Side-chain edits at the interface between an antibody Fv and a Streptosporangiales oxidoreductase

The starting design is an antibody Fv that sits against a mostly helical surface of its target, an FAD-dependent pyridine nucleotide-disulfide oxidoreductase from Streptosporangiales. The target sequence may represent a single domain of that protein.

Target sequence: MALIERECVRQLLESSDPEAALVFVRGDCMVLSEDRIDDEHRRLVVARRRDLDRFLGGGTITEQQVDLLAERLDNAVRDLGA

Starting design: VH: QVQLVQSGAEVKKPGASVKVSCKASGYSFTDYFIHWVRQAPGQGLEWVGWIYAFLDITFYAQKFRGRVTMTRDTSISTAYMELSRLRSDDTAVYYCARANHSLPGAAFVYWGRGTLVTVSS VL: QAVLTQPPSVSGAPGQRVTISCTGSSSFNIASNYVHWYQQLPGTAPKLLIYGDNKRPSGVPDRFSGSKSGTSASLAITGLQAEDEADYYCQSSSFADKIWVFGGGTQLTVL

Predicted starting complex, target first:
Amino acid sequence: MALIERECVRQLLESSDPEAALVFVRGDCMVLSEDRIDDEHRRLVVARRRDLDRFLGGGTITEQQVDLLAERLDNAVRDLGA
Amino acid sequence: QVQLVQSGAEVKKPGASVKVSCKASGYSFTDYFIHWVRQAPGQGLEWVGWIYAFLDITFYAQKFRGRVTMTRDTSISTAYMELSRLRSDDTAVYYCARANHSLPGAAFVYWGRGTLVTVSS
Amino acid sequence: QAVLTQPPSVSGAPGQRVTISCTGSSSFNIASNYVHWYQQLPGTAPKLLIYGDNKRPSGVPDRFSGSKSGTSASLAITGLQAEDEADYYCQSSSFADKIWVFGGGTQLTVL
């Protein structure tokens, strides 16, 4: 099924830390703030909050944005060999 | 029909830079990674790095970090690889390739025809 | 010091079977990572031949097959034809290890 779930994407989108990262660890998606990312997790980063800035446009996060991002990041993880 | 059309052959002097292009068609350009793979004459295939066009995220093989820059222009569905401070052992055919996330393991399904970059004094 | 090791060359007569091995190393273990195979005819770009250890893309004849056991993968070609004379590369990746790597390549000669 999906490797990157909507809730994981929402957590990234709602982070105030532009360096917060979505990581993919052993089949699971999780969001870590920069101060919690060690060397092991840094290798597992898929995207950071700041990477989404051009996509978001500055307004309220919509459910359509969450859906699109979850689909795109799921494809990205698969394209990276997950 | 997915196509990756690469720019023409280049001849460069040592110390120069080269920028190779890869124009994609037949698919949604931002949905996929573009990988760059090179092959020196008579040698094997060597992975250089990838770019994720949607978020403009890149990752480079350690050998090329500091000399390679991968970019894209989504308005014309084109990926670019620039290699700086060229030396003679950078002479190679440079391929762009695309994985297909509907296949397991990110196999490179589509390849450009390659761009020969020759570095000679 | 290829991360994935292949024999440099193999040969076979028309109609025969050949195999090409691809072995991981201490720096990259293929046991938990998919292996793909590419054929490269002289002067051309590589072409995907086998993906996901053992799957054939549409248009690839069933005389090409892939397998993987433990730390070694194998490409088998049966019913060898002159057109099979080419270079063959295995390839694998690990997102967790941030590795995308090709084997050193195998030159197949059809005698």

All structures and changes in binding are computational predictions, and none has been checked by experiment. Numbering runs sequentially along each chain and follows no antibody scheme. Binder residues are marked heavy or light, and all others belong to the target.

The heavy chain covers the target helix running from Leu68 to Leu80. Heavy Phe33 lies against Ala76, Asp79 and Leu80, heavy Phe54 meets Phe55, Leu69 and Arg72, and heavy His101 hydrogen-bonds to Asn75 and Asp79. Heavy Thr30, Asp31 and Tyr52 make polar contacts with target Arg72. Heavy Trp50, light Phe95 and light Trp100 gather around target Leu80, while light Asp97 and Lys98 engage target Arg43. Each step is compared with the working design, the best variant up to that point.

Step 1, light A96D, is predicted to be neutral. Light Ala96 only grazes target Arg43 and Leu44, and the aspartate is just as loosely placed near Phe24, Val25, Arg26 and Leu44. The position appears peripheral enough to accept a charge. The starting design remains the working design.

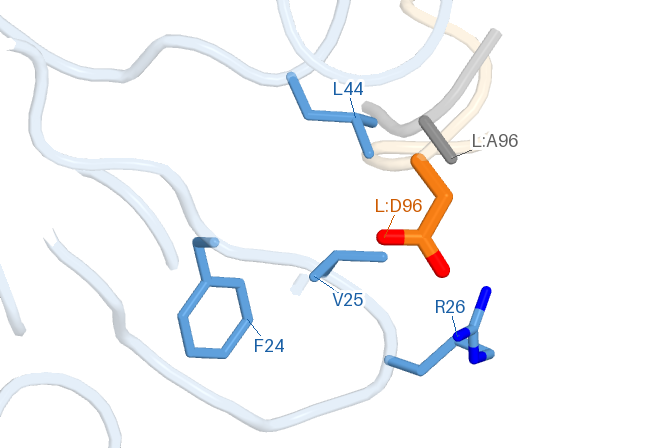
Light A96D near target Phe24, Val25, Arg26 and Leu44, with the old side chain in gray, the new one in orange and target residues in blue. Here and below, any dashes link polar atoms that lie close in one sampled model; the text goes by what most predictions agree on, which may be fewer bonds.

Step 2 combines heavy Y32I and H101F and is predicted to be deleterious. Heavy position 32 makes little contact with either side chain. Heavy Phe101 still rests on target Asn75 and Asp79, but it lacks the histidine's side-chain hydrogen bonds to them and its contact with Arg78. Losing the ring nitrogens is a plausible cause, although the edits are not separated. Neither is kept.

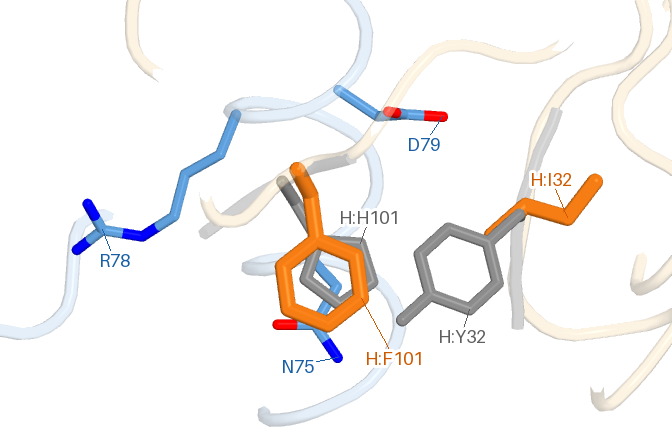
Heavy H101F and Y32I with target Asn75, Arg78 and Asp79.

In step 3, heavy A99R is predicted to be beneficial. The alanine scarcely reaches target Asp79, whereas the arginine lies against it and hydrogen-bonds to the backbone of Arg78. Heavy Phe33 also gains a backbone hydrogen bond to Asp79 as heavy His101 loses one. A long, positive side chain may suit this acidic end of the helix. The edit enters the working design.

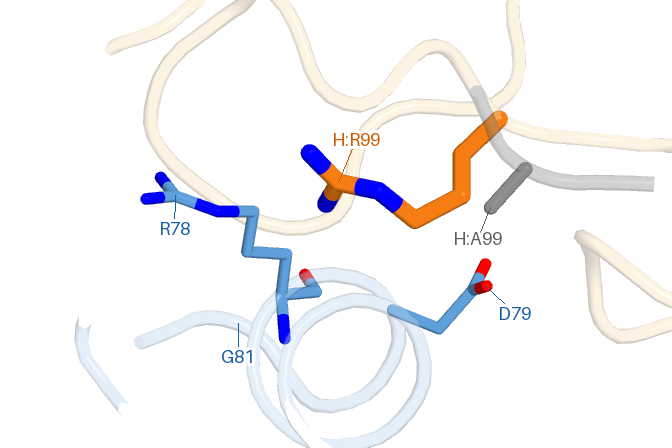
Heavy A99R with target Arg78, Asp79 and Gly81.

Heavy D31A and Y52N, made together in step 4, are predicted to be beneficial. Heavy Ala31 exchanges a salt bridge with target Arg72 for packing against it and a backbone hydrogen bond to Asn75. Heavy Asn52 gives up the tyrosine's bond to the Arg72 backbone and most of its contact with Ala76. New hydrogen bonds link heavy Ser28 and the heavy Thr30 backbone to Arg72, and heavy His35 to Asp79. The smaller side chains may let the first heavy loop settle against the helix, but neither can be credited alone. Both are carried forward.

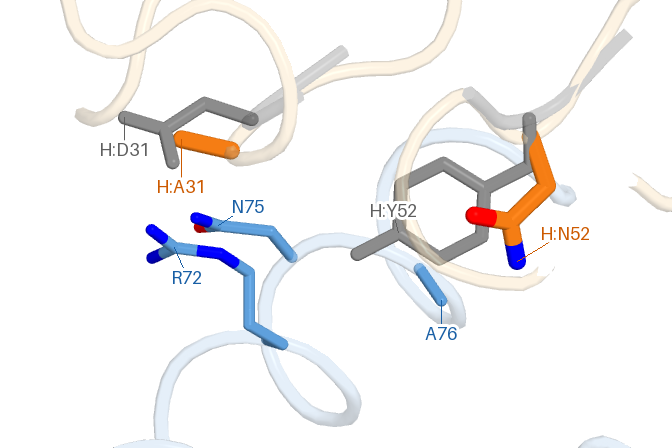
Heavy D31A and Y52N with target Arg72, Asn75 and Ala76.

Step 5 pairs heavy F33R with light A96S and is predicted to be strongly deleterious. The variant cannot be placed reliably on the target, so its contacts are unknown. The phenylalanine had covered target Ala76, Asp79 and Leu80, and a flexible, charged arginine is probably a poor match for the nonpolar part of that patch. The pair is discarded.

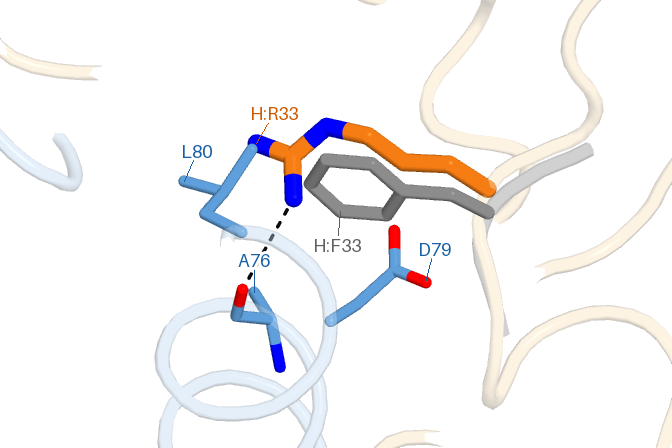
Heavy F33R with target Ala76, Asp79 and Leu80.

Step 6, heavy R99A with N100D, is predicted to be beneficial. In the working design, heavy Arg99 now hydrogen-bonds to target Asn75 and forms a salt bridge with Asp79. The restored alanine gives up both, and heavy position 100 has no persistent target contact before or after. Elsewhere, the heavy Phe54 backbone bonds to Arg54, heavy His101 bonds to the Asn75 backbone and heavy Ile57 regains contact with Asp51, while some bonds to Asp79 and Ala82 disappear. These exchanges do not clearly explain the gain, and the value of the arginine may depend on its neighbors. The working design now carries heavy D31A, Y52N and N100D.

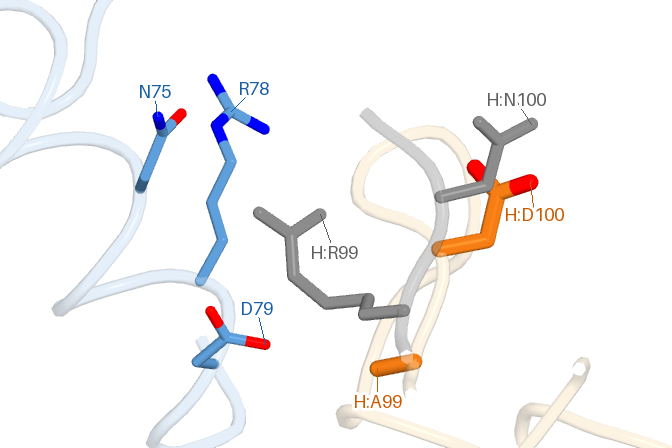
Heavy R99A and N100D with target Asn75, Arg78 and Asp79.

In step 7, heavy A31H and G105N are predicted to be neutral. Heavy His31 packs against target Arg72 and hydrogen-bonds to it, but heavy Ser28 and the heavy Thr30 backbone lose their bonds to that arginine, so the changes may cancel. Heavy Asn105, like the glycine, only skims Gly81 and Ala82. The working design is unchanged.

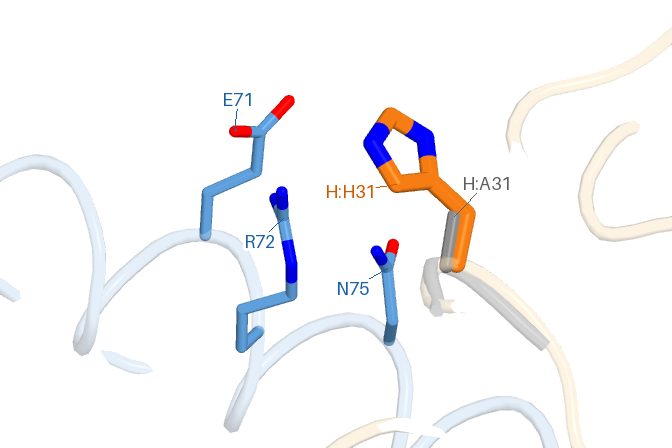
Heavy A31H with target Glu71, Arg72 and Asn75.

Step 8 introduces heavy F33Y and light K98D, a combination predicted to be strongly deleterious. The tyrosine keeps the phenylalanine's contacts, although its hydroxyl may be costly to bury. Light Lys98 had donated hydrogen bonds to the backbone of target Arg43 and Val45 and rested on Leu80, whereas the shorter aspartate cannot donate such bonds and only lies against Arg43. Heavy-chain bonds to Asn75 are also lost. Either edit could be responsible, and both are dropped.

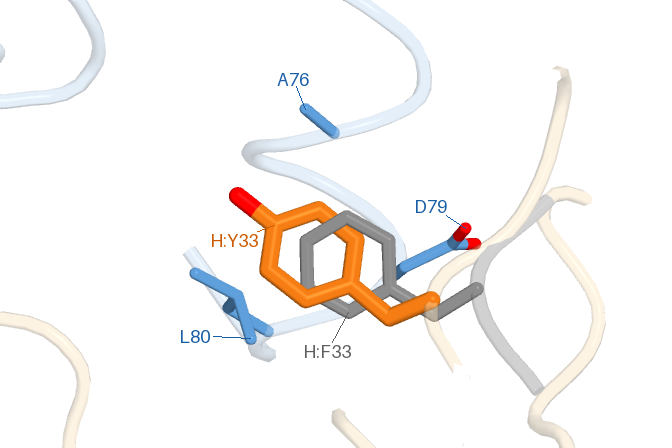
Heavy F33Y with target Ala76, Asp79 and Leu80.

Heavy F54W and H101N, in step 9, are predicted to be deleterious. The tryptophan reaches target Leu52 and Leu73 but loses Leu68 and the backbone bond to Arg54. Heavy Asn101 retains a hydrogen bond to Asn75 and contact with Arg78, yet no longer engages Asp79. The weaker hold on the polar face of the helix, the bulkier ring or both may account for the result. Neither edit is retained.

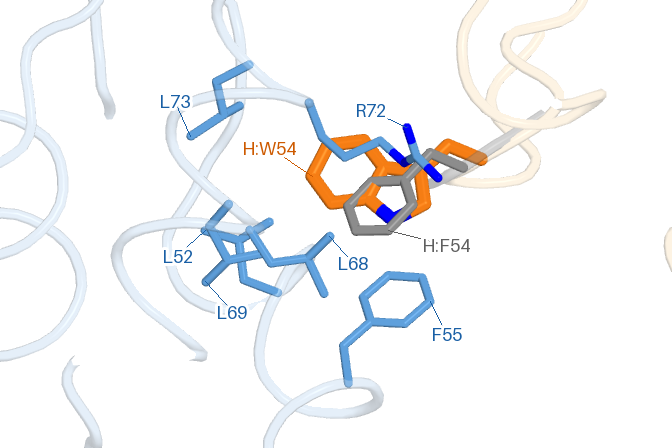
Heavy F54W with target Leu52, Phe55, Leu68, Leu69, Arg72 and Leu73.

Step 10, heavy F33H with light A96Q, is predicted to be strongly deleterious. The histidine keeps the phenylalanine's partners and adds a hydrogen bond to target Asp79, while the glutamine leaves Arg43 and bonds to the Arg26 backbone. Heavy-chain bonds to Arg54, Arg72 and Asn75 are lost. A polar ring may be poorly suited to Ala76 and Leu80 even when it gains a hydrogen bond. The working design stands.

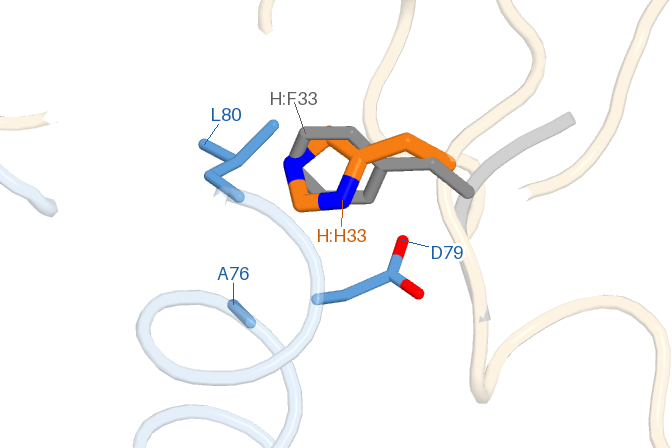
Heavy F33H with target Ala76, Asp79 and Leu80.

In step 11, heavy I57K is predicted to be neutral. The lysine preserves the isoleucine's packing against target Asp51 and adds a salt bridge to it, but also brings its positive charge close to Arg50. Attraction and repulsion plausibly offset each other, and the isoleucine stays.

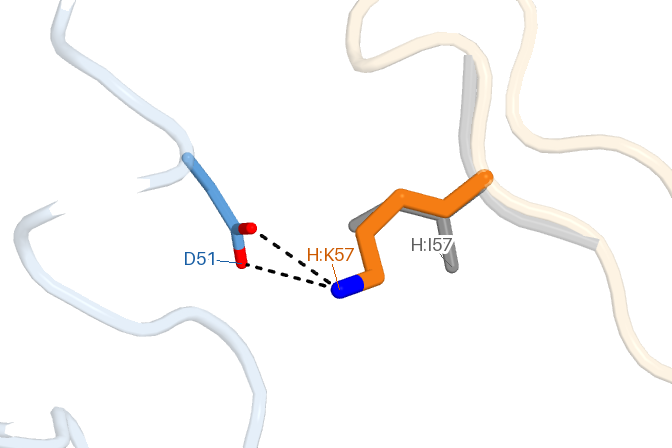
Heavy I57K with target Asp51.

Step 12 joins heavy F54W to light W100M and is predicted to be deleterious. Heavy Trp54 again loses target Leu68 and reaches Leu73, this time keeping the backbone bond to Arg54. Light Met100 holds on to Leu80 but lacks the tryptophan's contact with Asp79. Both variants containing heavy Trp54 fare worse, which suggests that phenylalanine fits better, though each includes a second edit. The pair is not kept.

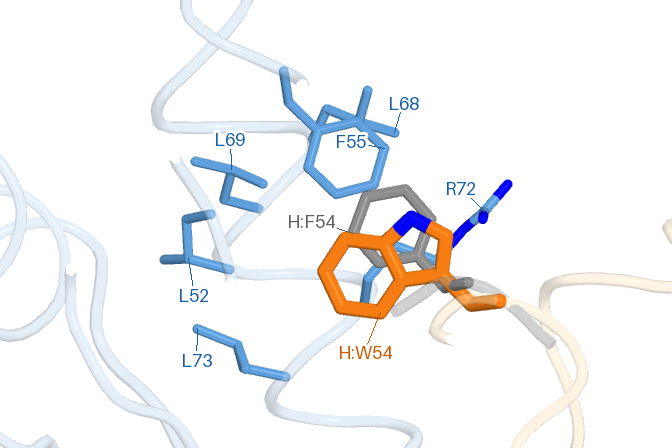
Heavy F54W with target Leu52, Phe55, Leu68, Leu69, Arg72 and Leu73.

Heavy F33V, made alone in step 13, is predicted to be strongly deleterious. Valine still touches target Ala76, Asp79 and Leu80, and nearby binder residues gain contacts with Asp79. However, heavy Ser28, Thr30 and Ala31 lose hydrogen bonds to target Arg72 or Asn75. A short, branched side chain may reach the same patch only by shifting the rest of the loop. The phenylalanine is retained.

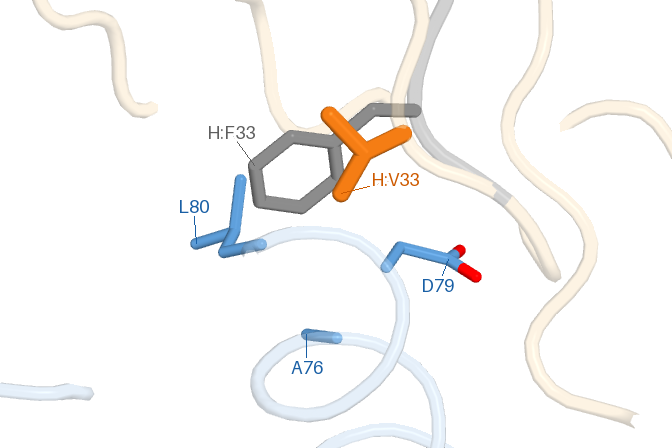
Heavy F33V with target Ala76, Asp79 and Leu80.

Step 14, light I99V with W100F, is predicted to be neutral. Light position 99 has no lasting contact with the target in either form. Light Phe100 loses Asp79 but stays against Leu80, suggesting that a smaller aromatic ring is sufficient here. The edits are not carried forward.

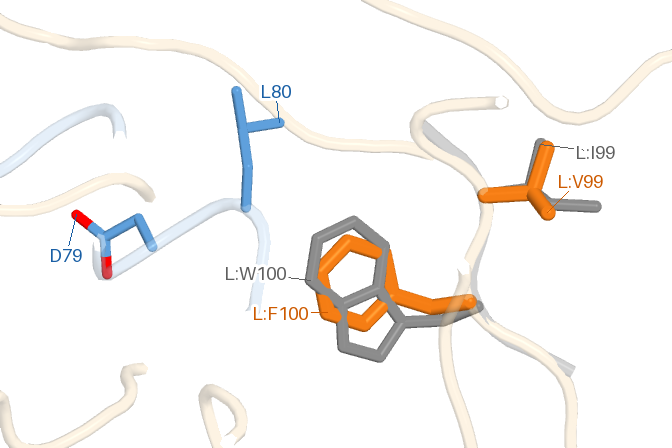
Light W100F and I99V with target Asp79 and Leu80.

In step 15, heavy N52P and F54P are predicted to be strongly deleterious. Heavy Pro52 loses the asparagine's faint contact with target Ala76. Heavy Pro54 still meets Phe55 and Arg72 but gives up Leu68, Leu69 and the backbone bond to Arg54, and heavy Phe33 slips off Leu80. Proline restricts the backbone and has no amide hydrogen, so the pair probably distorts the loop as well as removing a large nonpolar ring. Both edits are rejected.

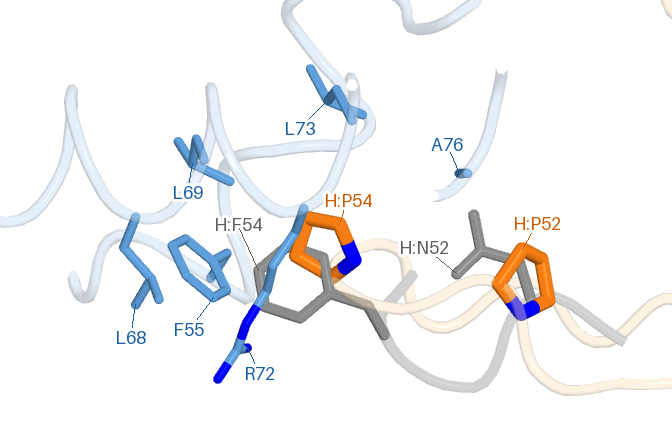
Heavy F54P and N52P with target Phe55, Leu68, Leu69, Arg72, Leu73 and Ala76.

Step 16, heavy F33L, is predicted to be deleterious. Leucine keeps the packing and backbone bond with target Asp79 but no longer covers Ala76 or Leu80, so hydrophobicity alone seems insufficient. The penalty is smaller than with valine, perhaps because the loop's bonds to Arg72 survive. The working design keeps its phenylalanine.

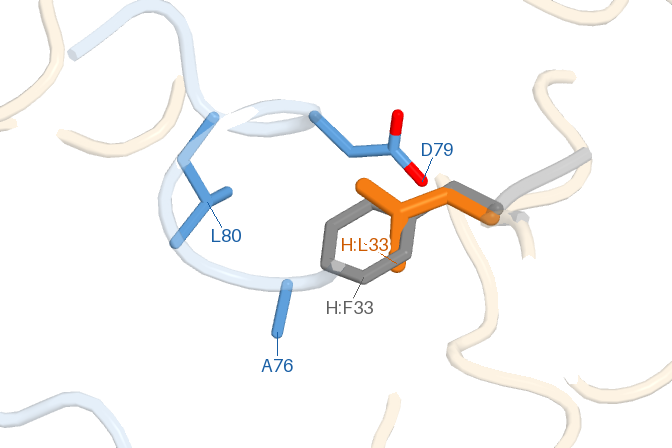
Heavy F33L with target Ala76, Asp79 and Leu80.

Step 17 combines heavy P104M and light K98Y and is predicted to be deleterious. The methionine loses the proline's marginal contact with target Ala82. The tyrosine lies against Arg43 without the lysine's bonds to the Arg43 and Val45 backbone or its contact with Leu80. Aspartate loses the same interactions in step 8, which points to a role for the lysine, although removing the proline may also matter. Neither edit is adopted.

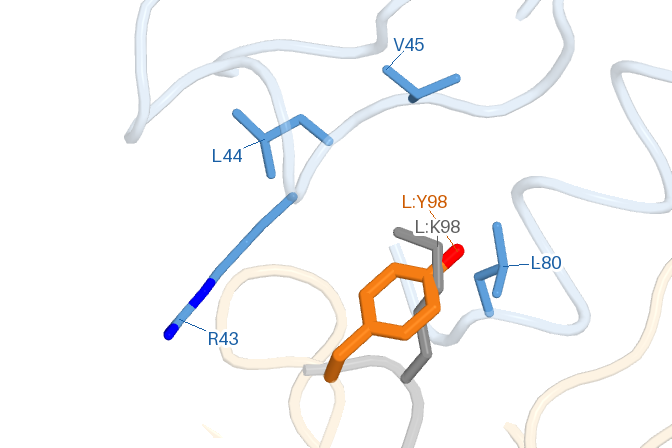
Light K98Y with target Arg43, Leu44, Val45 and Leu80.

In step 18, heavy V109A is predicted to be neutral. Neither side chain makes a stable contact with the target, which is consistent with the lack of effect. The working design is unchanged.

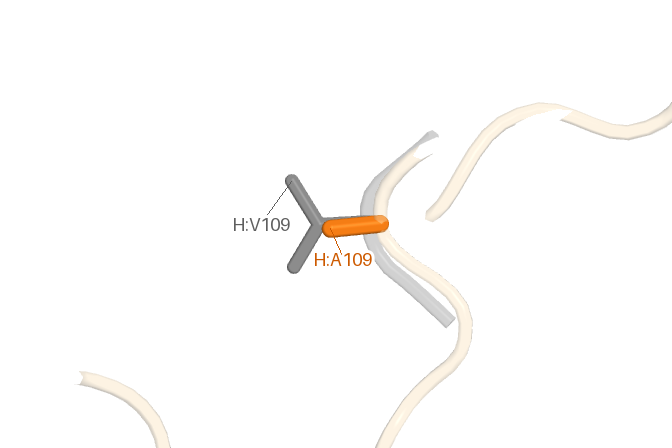
Heavy V109A, with no target residue close enough to be drawn.

The best design overall is the one from step 6, which differs from the start by heavy D31A, Y52N and N100D. Together these edits are predicted to be strongly beneficial, and the interface is modelled with confidence.

Final design: VH: QVQLVQSGAEVKKPGASVKVSCKASGYSFTAYFIHWVRQAPGQGLEWVGWINAFLDITFYAQKFRGRVTMTRDTSISTAYMELSRLRSDDTAVYYCARADHSLPGAAFVYWGRGTLVTVSS VL: QAVLTQPPSVSGAPGQRVTISCTGSSSFNIASNYVHWYQQLPGTAPKLLIYGDNKRPSGVPDRFSGSKSGTSASLAITGLQAEDEADYYCQSSSFADKIWVFGGGTQLTVL

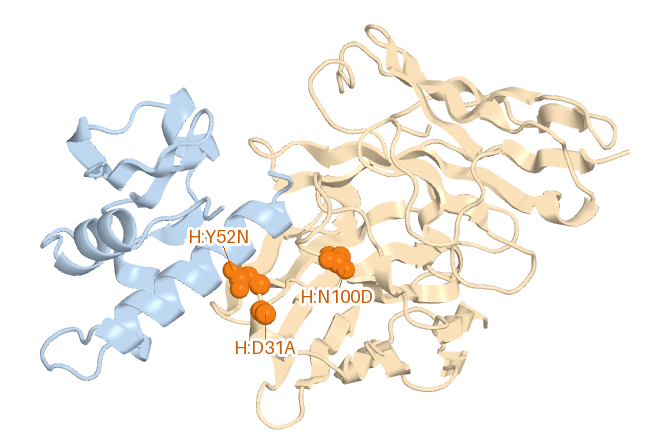
The final complex, with the target in pale blue, the binder in pale orange and the side chains changed by heavy D31A, Y52N and N100D as orange spheres.

The predictions favor a binder that places aromatic rings on the target's nonpolar patches and hydrogen-bonding groups beside them. The clearest preference is for phenylalanine at heavy position 33, over target Ala76, Asp79 and Leu80. Paired edits give less direct support for heavy Phe54 against Phe55, Leu68 and Leu69, for heavy His101 bonding to Asn75 and Asp79, and for light Lys98 bonding to the Arg43 and Val45 backbone. Target Leu80 stays surrounded by aromatic side chains, with either tryptophan or phenylalanine serving at light position 100. The smaller heavy Ala31 and Asn52 are favored together, and in that setting so are heavy Ala99 and Asp100.

The predictions argue against aliphatic, polar or charged replacements for heavy Phe33, paired prolines in the second heavy loop, and edits that strip the hydrogen bonds of heavy His101 or light Lys98. An added salt bridge or hydrogen bond is expected to bring little when it sits beside a like charge or displaces existing bonds.